# Editing a minibinder against a UPF0235 protein

## The starting design

The starting design was a helical minibinder of 88 residues, modelled against the UPF0235 protein EYC68_16785 from a Chloroflexota bacterium.

Target sequence: MTNLFHETREGVTFAVKVIPRAKRDEMVGIENDALKIRLNAPPVEGRANEALVKFLAQTLNIARANVEIVRGETSRNKVVRVRNMTAAQVNELLIISR

Starting binder sequence: EFERLKKEVERRVKKRGGKVDEKQAEEILEEILKLLEGKRLSLREMLQIVFKGFRLMRQRGIMTREEEERRIERVAERIREIVERQEQ

Folding the sequences together gives this model.
């Protein structure tokens, strides 16, 4: 809860749990210190990753190039890095404004 | 409208810069916040616009990352106040 978003020299990292086959893309809550994100994408590894990157880039209003899955490319439990933002900005956009 | 305001922020920041200047950064920020007044935008959309302004100012050397961090909480509160006034 208190340390969902980690500032590093390379960007802000945070854990995500992906829920595919949803009716819409949305951040639905926090579970085990990971952001639960529903994606309107089939549970096909490349499609869910594309949807996750697109959703985060749109929600944070940053280019997709600044959103990277750094761990868990083939897992529903992923670690994401975003650049060009502070942890506070990510928290405002993903958690507080949802 | 959201896309129009994003381009307006780009235009205003693009005309300035060259060195870190707290007064200039504050003036640009106040201009951006005034652009949001009376607009039909969500809280998220307003945050996105202002945070884009921060990124642009940082890229042009007007604001440091440390200055950006110091301003975020206060600015987010200002934006919430703008949204509250428009929803009344």
């Amino acid at each position: 809860m208190t340390n969902l978003f980690h500032e590093t020299r390379e960007g802000v990292t945070f854990a995500v749990k992906v829920i595919p086959r949803a009716k819409r893309d949305e951040m639905v809550g926090i579970e085990n210190d990971a952001l639960k994100i529903r994606l309107n994408a089939p549970p096909v590894e490349g499609r869910a990753n594309e949807a996750l990157v697109k959703f985060l880039a749109q929600t944070l209003n940053i280019a997709r190039a600044n959103v990277e899955i750094v761990r868990g490319e083939t897992s529903r439990n992923k670690v994401v890095r975003v650049r060009n933002m502070t942890a506070a900005q990510v928290n405002e956009l993903l958690i507080i404004s949802r | 409208e959201f896309e129009r305001l994003k381009k307006e922020v780009e235009r205003r920041v693009k005309k300035r810069g060259g060195k870190v200047d707290e007064k200039q950064a504050e003036e640009i920020l106040e201009e951006i916040l005034k652009l949001l007044e009376g607009k039909r935008l969500s809280l998220r959309e307003m945050l996105q616009i202002v945070f884009k302004g921060f990124r642009l100012m940082r890229q042009r050397g007007i604001m440091t990352r440390e200055e950006e961090e110091r301003r975020i909480e206060r600015v987010a509160e200002r934006i919430r106040e703008i949204v509250e006034r428009q929803e009344q």

The binder met the target through helices 3 and 4. On helix 3, L43, L47 and F51 lay along the target helix bearing Q89, E92, L93 and S97. The binder's R44, Q48, R55 and R58 donated hydrogen bonds, mostly to target backbone. On helix 4, E68, E69, I72 and A76 faced the target's stretch from T86 to E92, while R65 and R80 formed salt bridges with the target's E7 and E92, respectively.

All structures and changes in binding described here were computed, not measured. Each mutant was made from the best design so far, called the baseline, and compared with it.

## Mutant 1: K52E and R55L

K52E with R55L, both on helix 3, was predicted to bind more weakly. The binder's R55 had hydrogen-bonded to the backbone of target N61 and rested against I62 and N84. Leucine, whose side chain cannot donate that bond, only grazed N84. Binder position 52 brushed target N61 with either charge, so the arginine seemed the likelier loss.

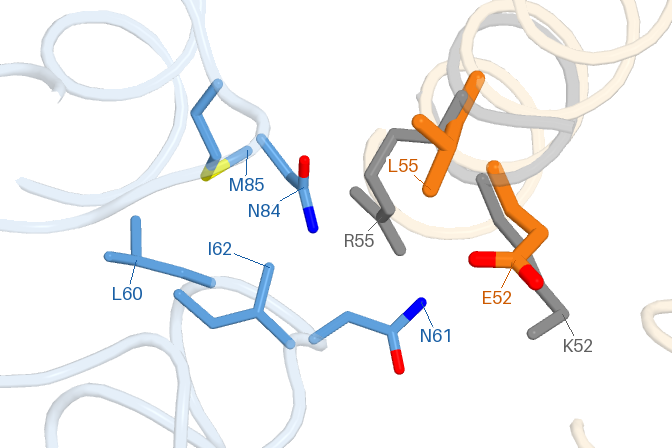
R55L and K52E near target N61, I62 and N84, with old side chains in gray, new ones in orange and target residues in blue. In every panel, a dashed line is a polar contact in that particular model; the text counts only contacts that most of the models share.

## Mutant 2: I28V and A76V

The pair I28V and A76V left predicted binding about the same, and the baseline stayed. Binder position 28, on helix 2, had no lasting contact with the target. At position 76, valine leaned on target E92 as alanine had, finding no new partner.

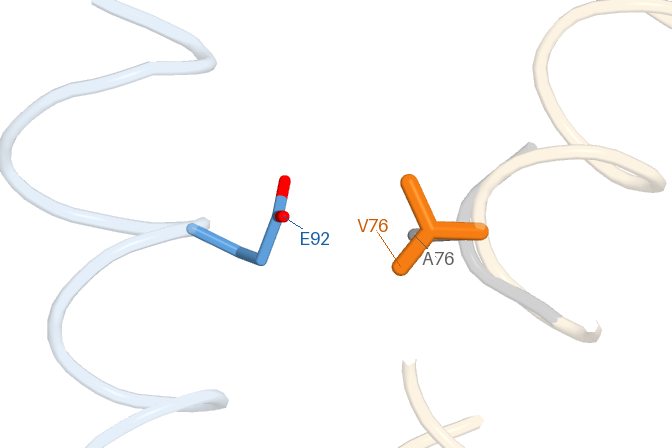
A76V beside target E92.

## Mutant 3: R65N and I72L

R65N and I72L, on helix 4, were together predicted to destabilize the complex. The short, neutral asparagine gave up arginine's salt bridge to target E7 and its hydrogen bond to the M85 backbone. Leucine still met target A88 and Q89 but no longer T86. The binder's E68 and A76 also lost packing, suggesting that the helix sat less snugly.

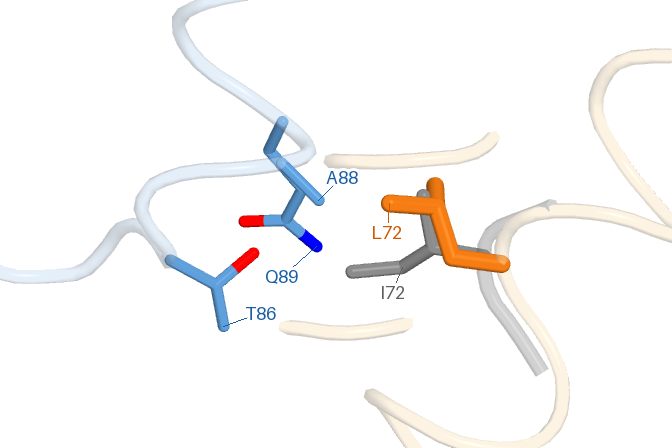
I72L with target T86, A88 and Q89.

## Mutant 4: K52R and R80E

The mutant carrying K52R and R80E was predicted to bind worse. Reversing the charge at binder position 80 turned a salt bridge with target E92 into a close approach of like charges, a plausible cause. R52 skimmed target N61 as lysine had. Elsewhere, the binder's R58 lost its bond to the target's N84 backbone, and E68 and A76 lost packing, though R44 gained some against target S97.

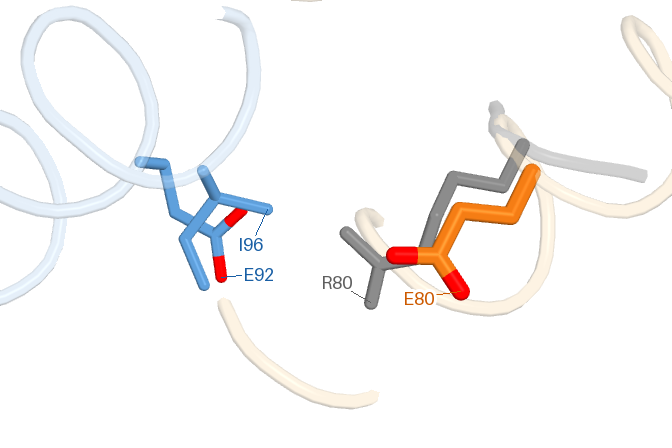
R80E near target E92 and I96.

## Mutant 5: R55V and E68S

Weaker binding was predicted for R55V with E68S. Valine lost the bond to the target's N61 backbone and made only glancing contact with N84 and Q89. Serine, shorter than glutamate, lost the hydrogen bond to target Q89 and hardly reached T86. New contacts from the binder's F51, R58 and R65 apparently did not compensate, and the starting design remained the baseline.

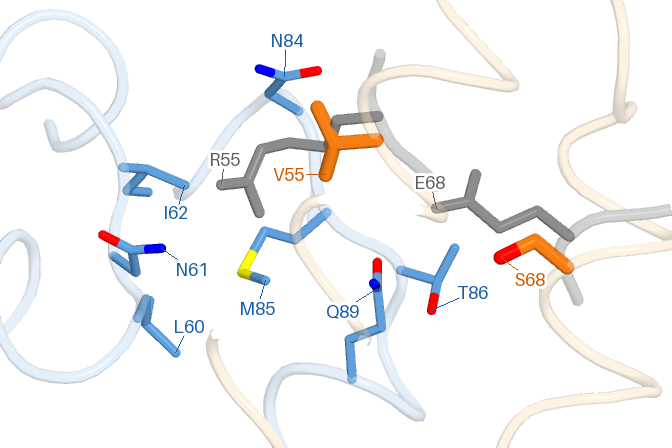
R55V and E68S among target N61, N84, T86 and Q89.

## Mutant 6: L47G, F51M and R55K

Together, L47G, F51M and R55K were predicted to destabilize the complex severely. No reliable binding arrangement emerged, so only the old contacts offered clues. The binder's L47 and F51 had both covered the target's hydrophobic L93, with F51 also against Q89 and E92. Glycine removes a side chain and favors helices poorly, methionine lacks the flat ring, and lysine lacks arginine's broad hydrogen-bonding tip. Any of these could have mattered.

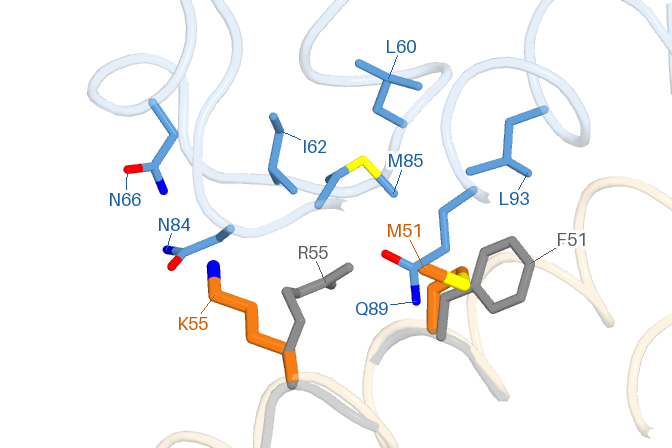
F51M and R55K laid onto the baseline's pose, near target I62, N84, Q89 and L93.

## Mutant 7: F2L and L47A

F2L with L47A was predicted to bind far worse, and the model could not place the binder with confidence. The binder's F2, on helix 1, had been only at the fringe of target N61, whereas L47 had lain against L93. Alanine probably left that hydrophobic patch poorly covered, although F2L might also have disturbed the fold.

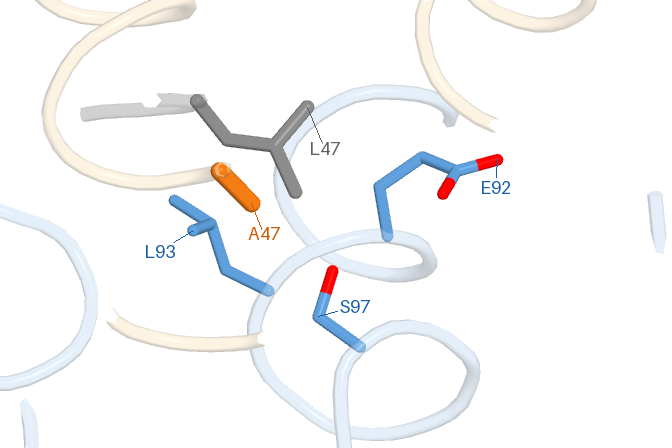
L47A facing target E92, L93 and S97.

## Mutant 8: K52R and I72H

Combining K52R with I72H was predicted to stabilize the complex, and this mutant became the baseline. Histidine kept isoleucine's contacts with target A88 and Q89, gave up T86, and both touched and hydrogen-bonded to E92. A ring that can pack and donate a hydrogen bond suits a surface edged by a carboxylate. R52 still only brushed target N61, so histidine offered the clearer explanation, though it was not tested alone. The binder's L47, Q48 and R65 also gained packing, while A76 drew back from target E92.

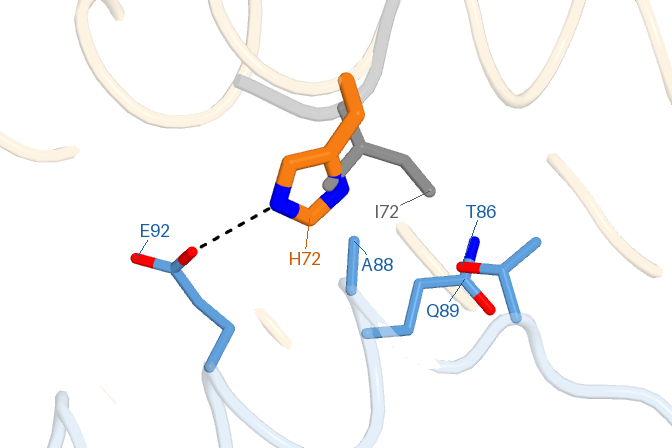
I72H with target T86, A88, Q89 and E92.

## Mutant 9: L47F, Q48E and R65M

Much weaker binding was predicted for L47F, Q48E and R65M, with no trustworthy model of the complex. The binder's Q48 had bonded to the backbone of target Q58 and T59, and glutamate lacks the amide that donates such bonds. Phenylalanine may have crowded leucine's place against target E92 and L93, and methionine could not keep the salt bridge to target E7.

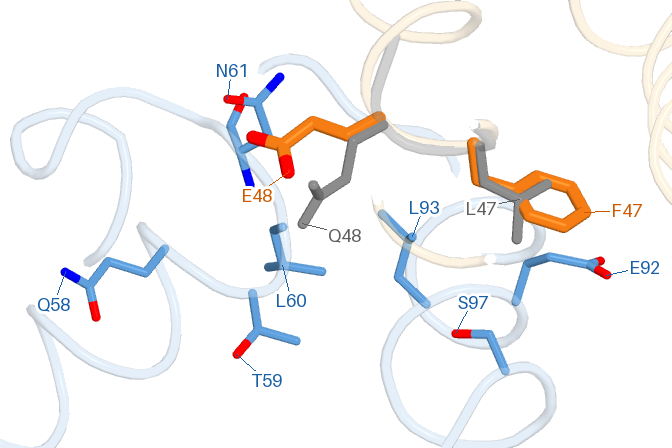
L47F and Q48E laid onto the baseline's pose, near target Q58, T59, N61, E92 and L93.

## Mutant 10: R52K and R55E

R52K with R55E was predicted to destabilize the complex greatly, leaving its geometry uncertain. Lysine merely restored the starting residue at binder position 52. Glutamate was more suspect, since it put a negative charge where arginine had donated a hydrogen bond to the backbone of target N61.

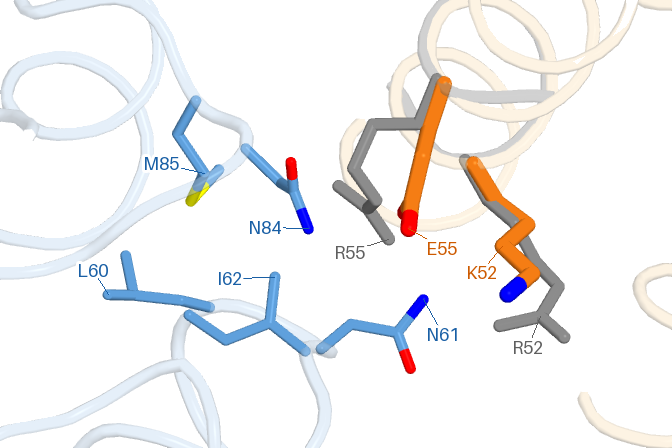
R55E and R52K laid onto the baseline's pose, near target N61, I62 and N84.

## Mutant 11: Q24V and E69A

The mutant with Q24V and E69A was predicted to bind more tightly, and both edits were carried forward. The binder's E69 had touched target T86 but sat close to the like-charged E7. Alanine made no lasting contact, so relief of repulsion may have outweighed the packing against T86 that both it and the binder's R65 lost. Position 24, on helix 2, stayed clear of the target, though an indirect contribution remained possible.

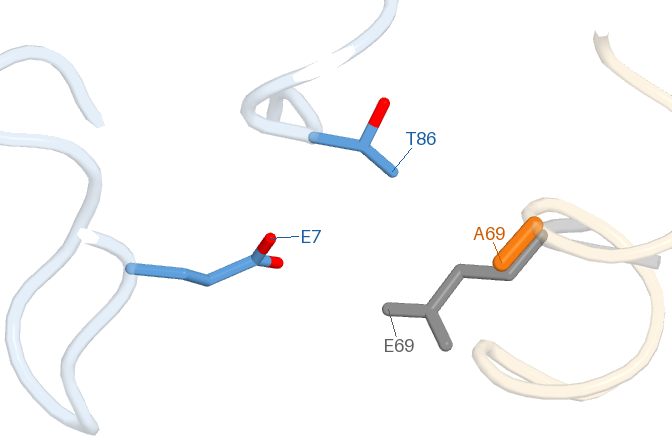
E69A near target E7 and T86.

## Mutant 12: R52K and R55K

With R52K and R55K, the binder was predicted to bind far more weakly and had no dependable placement. Both edits preserved positive charge. The binder's R52 had only skimmed target N61, while R55 had bonded to its backbone and lain against N84. This suggested that position 55 needed arginine's reach and flat guanidinium group, beyond charge alone.

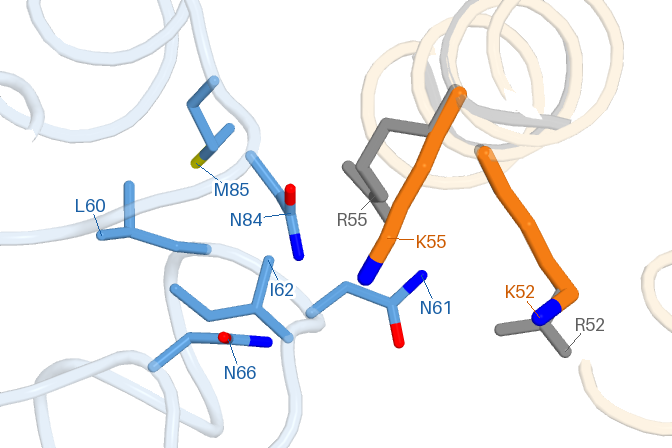
R55K and R52K laid onto the baseline's pose, near target N61, I62 and N84.

## Mutant 13: R55E and A76L

R55E plus A76L was predicted to bind much worse, again without a credible docked structure. The binder's R52 was retained this time, yet the outcome resembled mutant 10, which pointed to the shared loss of R55 and its bond to target N61. Leucine might also have been too bulky where alanine had grazed target E92.

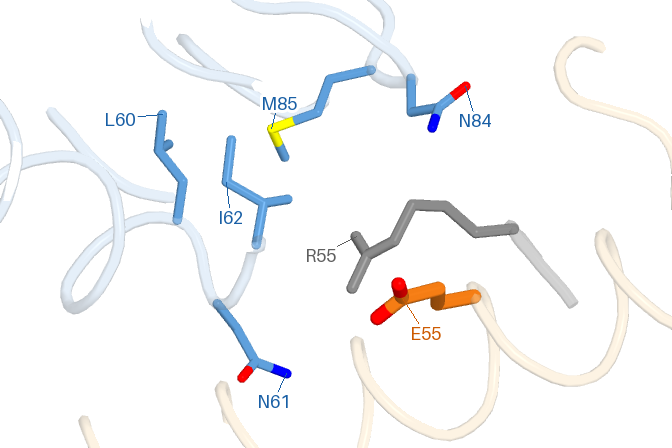
R55E beside target N61, I62 and N84.

## Mutant 14: K39T, F54M and A76V

Better binding was predicted for K39T, F54M and A76V, which together formed the next baseline. Valine rested against target E92, which alanine by then scarcely reached. The binder's loop position 39 stayed off the target, position 54 only brushed target Q89 before and after, and L43 lost contact with target S97. Valine may have filled a small gap, but it had brought no evident gain in mutant 2, so the contacts explained this result only partly.

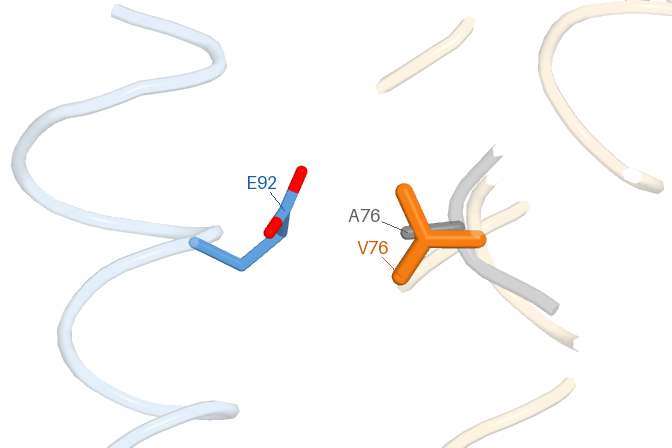
A76V next to target E92.

## Mutant 15: R44F, L47F and V76I

The combination of R44F, L47F and V76I was predicted to destabilize the complex heavily, and no convincing pose was found. The binder's R44 had by then only light contacts with target T59, L93, S97 and R98, while L47 and V76 sat against the target helix around E92. Crowding was a plausible cause, especially from L47F, which was shared with mutant 9.

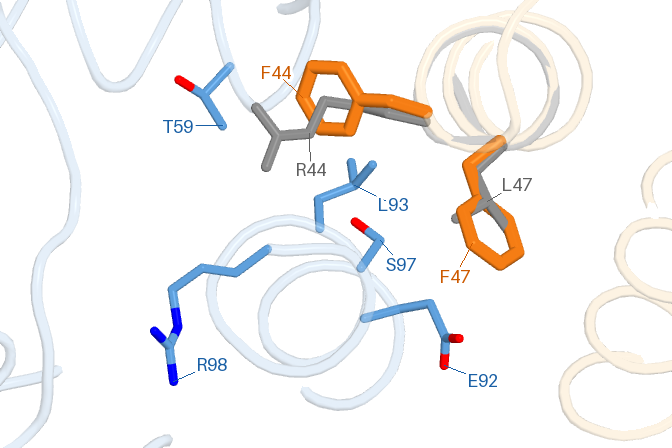
R44F and L47F laid onto the baseline's pose, near target T59, E92, L93, S97 and R98.

## Mutant 16: K23A and E73K

K23A with E73K made no appreciable difference to predicted binding, and neither edit was kept. These binder positions, on helices 2 and 4, had no persistent target contact before or after, consistent with that result.

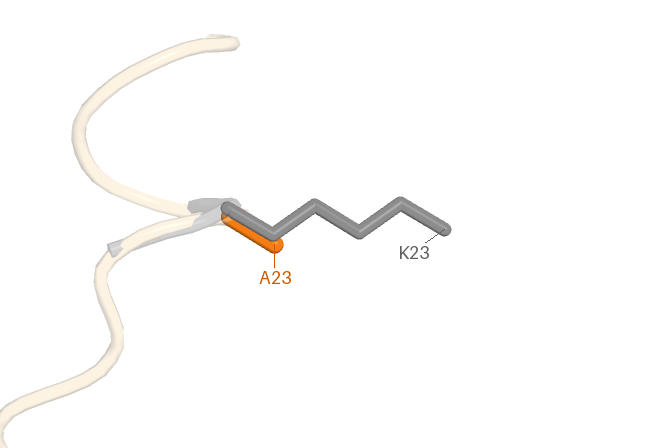
K23A, with no target residue close enough to be drawn.

## The final design

The best design overall was mutant 14, carrying Q24V, K39T, K52R, F54M, E69A, I72H and A76V. It was predicted to bind far more tightly than the start, with a confidently modelled interface.

Final binder sequence: EFERLKKEVERRVKKRGGKVDEKVAEEILEEILKLLEGTRLSLREMLQIVFRGMRLMRQRGIMTREEEARRHERVVERIREIVERQEQ

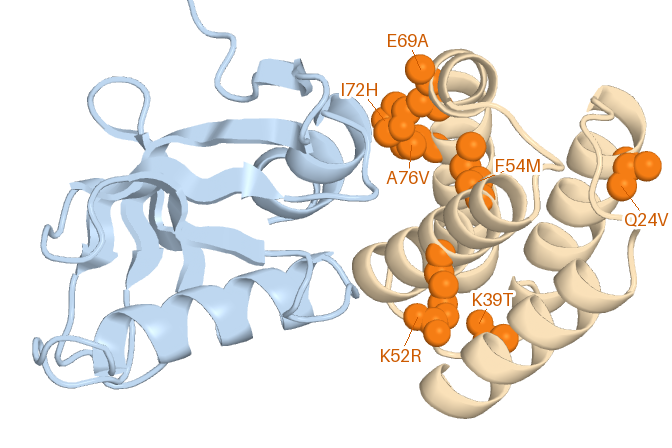
The final complex, with the target pale blue, the binder pale orange and side chains differing from the start as orange spheres.

## What this target wants from a binder

Because edits always came in groups, these preferences were inferred from patterns. On binder helix 3, the predictions favored hydrophobic L47 and F51 over the target's L93, with hydrogen-bond donors Q48, R55 and R58 meeting target backbone at Q58 and T59, N61, and N84, respectively. Every mutant that replaced L47, whether with a smaller or larger residue, was predicted to bind far worse. Every one that replaced R55 also fell behind, even with lysine.

On binder helix 4, the predictions favored E68 hydrogen-bonding to target Q89, and a group surrounding target E92: H72 as a hydrogen-bonding ring, a compact hydrophobic residue at 76, and R80 as the opposite charge. They weighed against acidic side chains facing the target's E7, E92 or backbone carbonyls, and against shrinking or enlarging the leucine that covered the target's L93.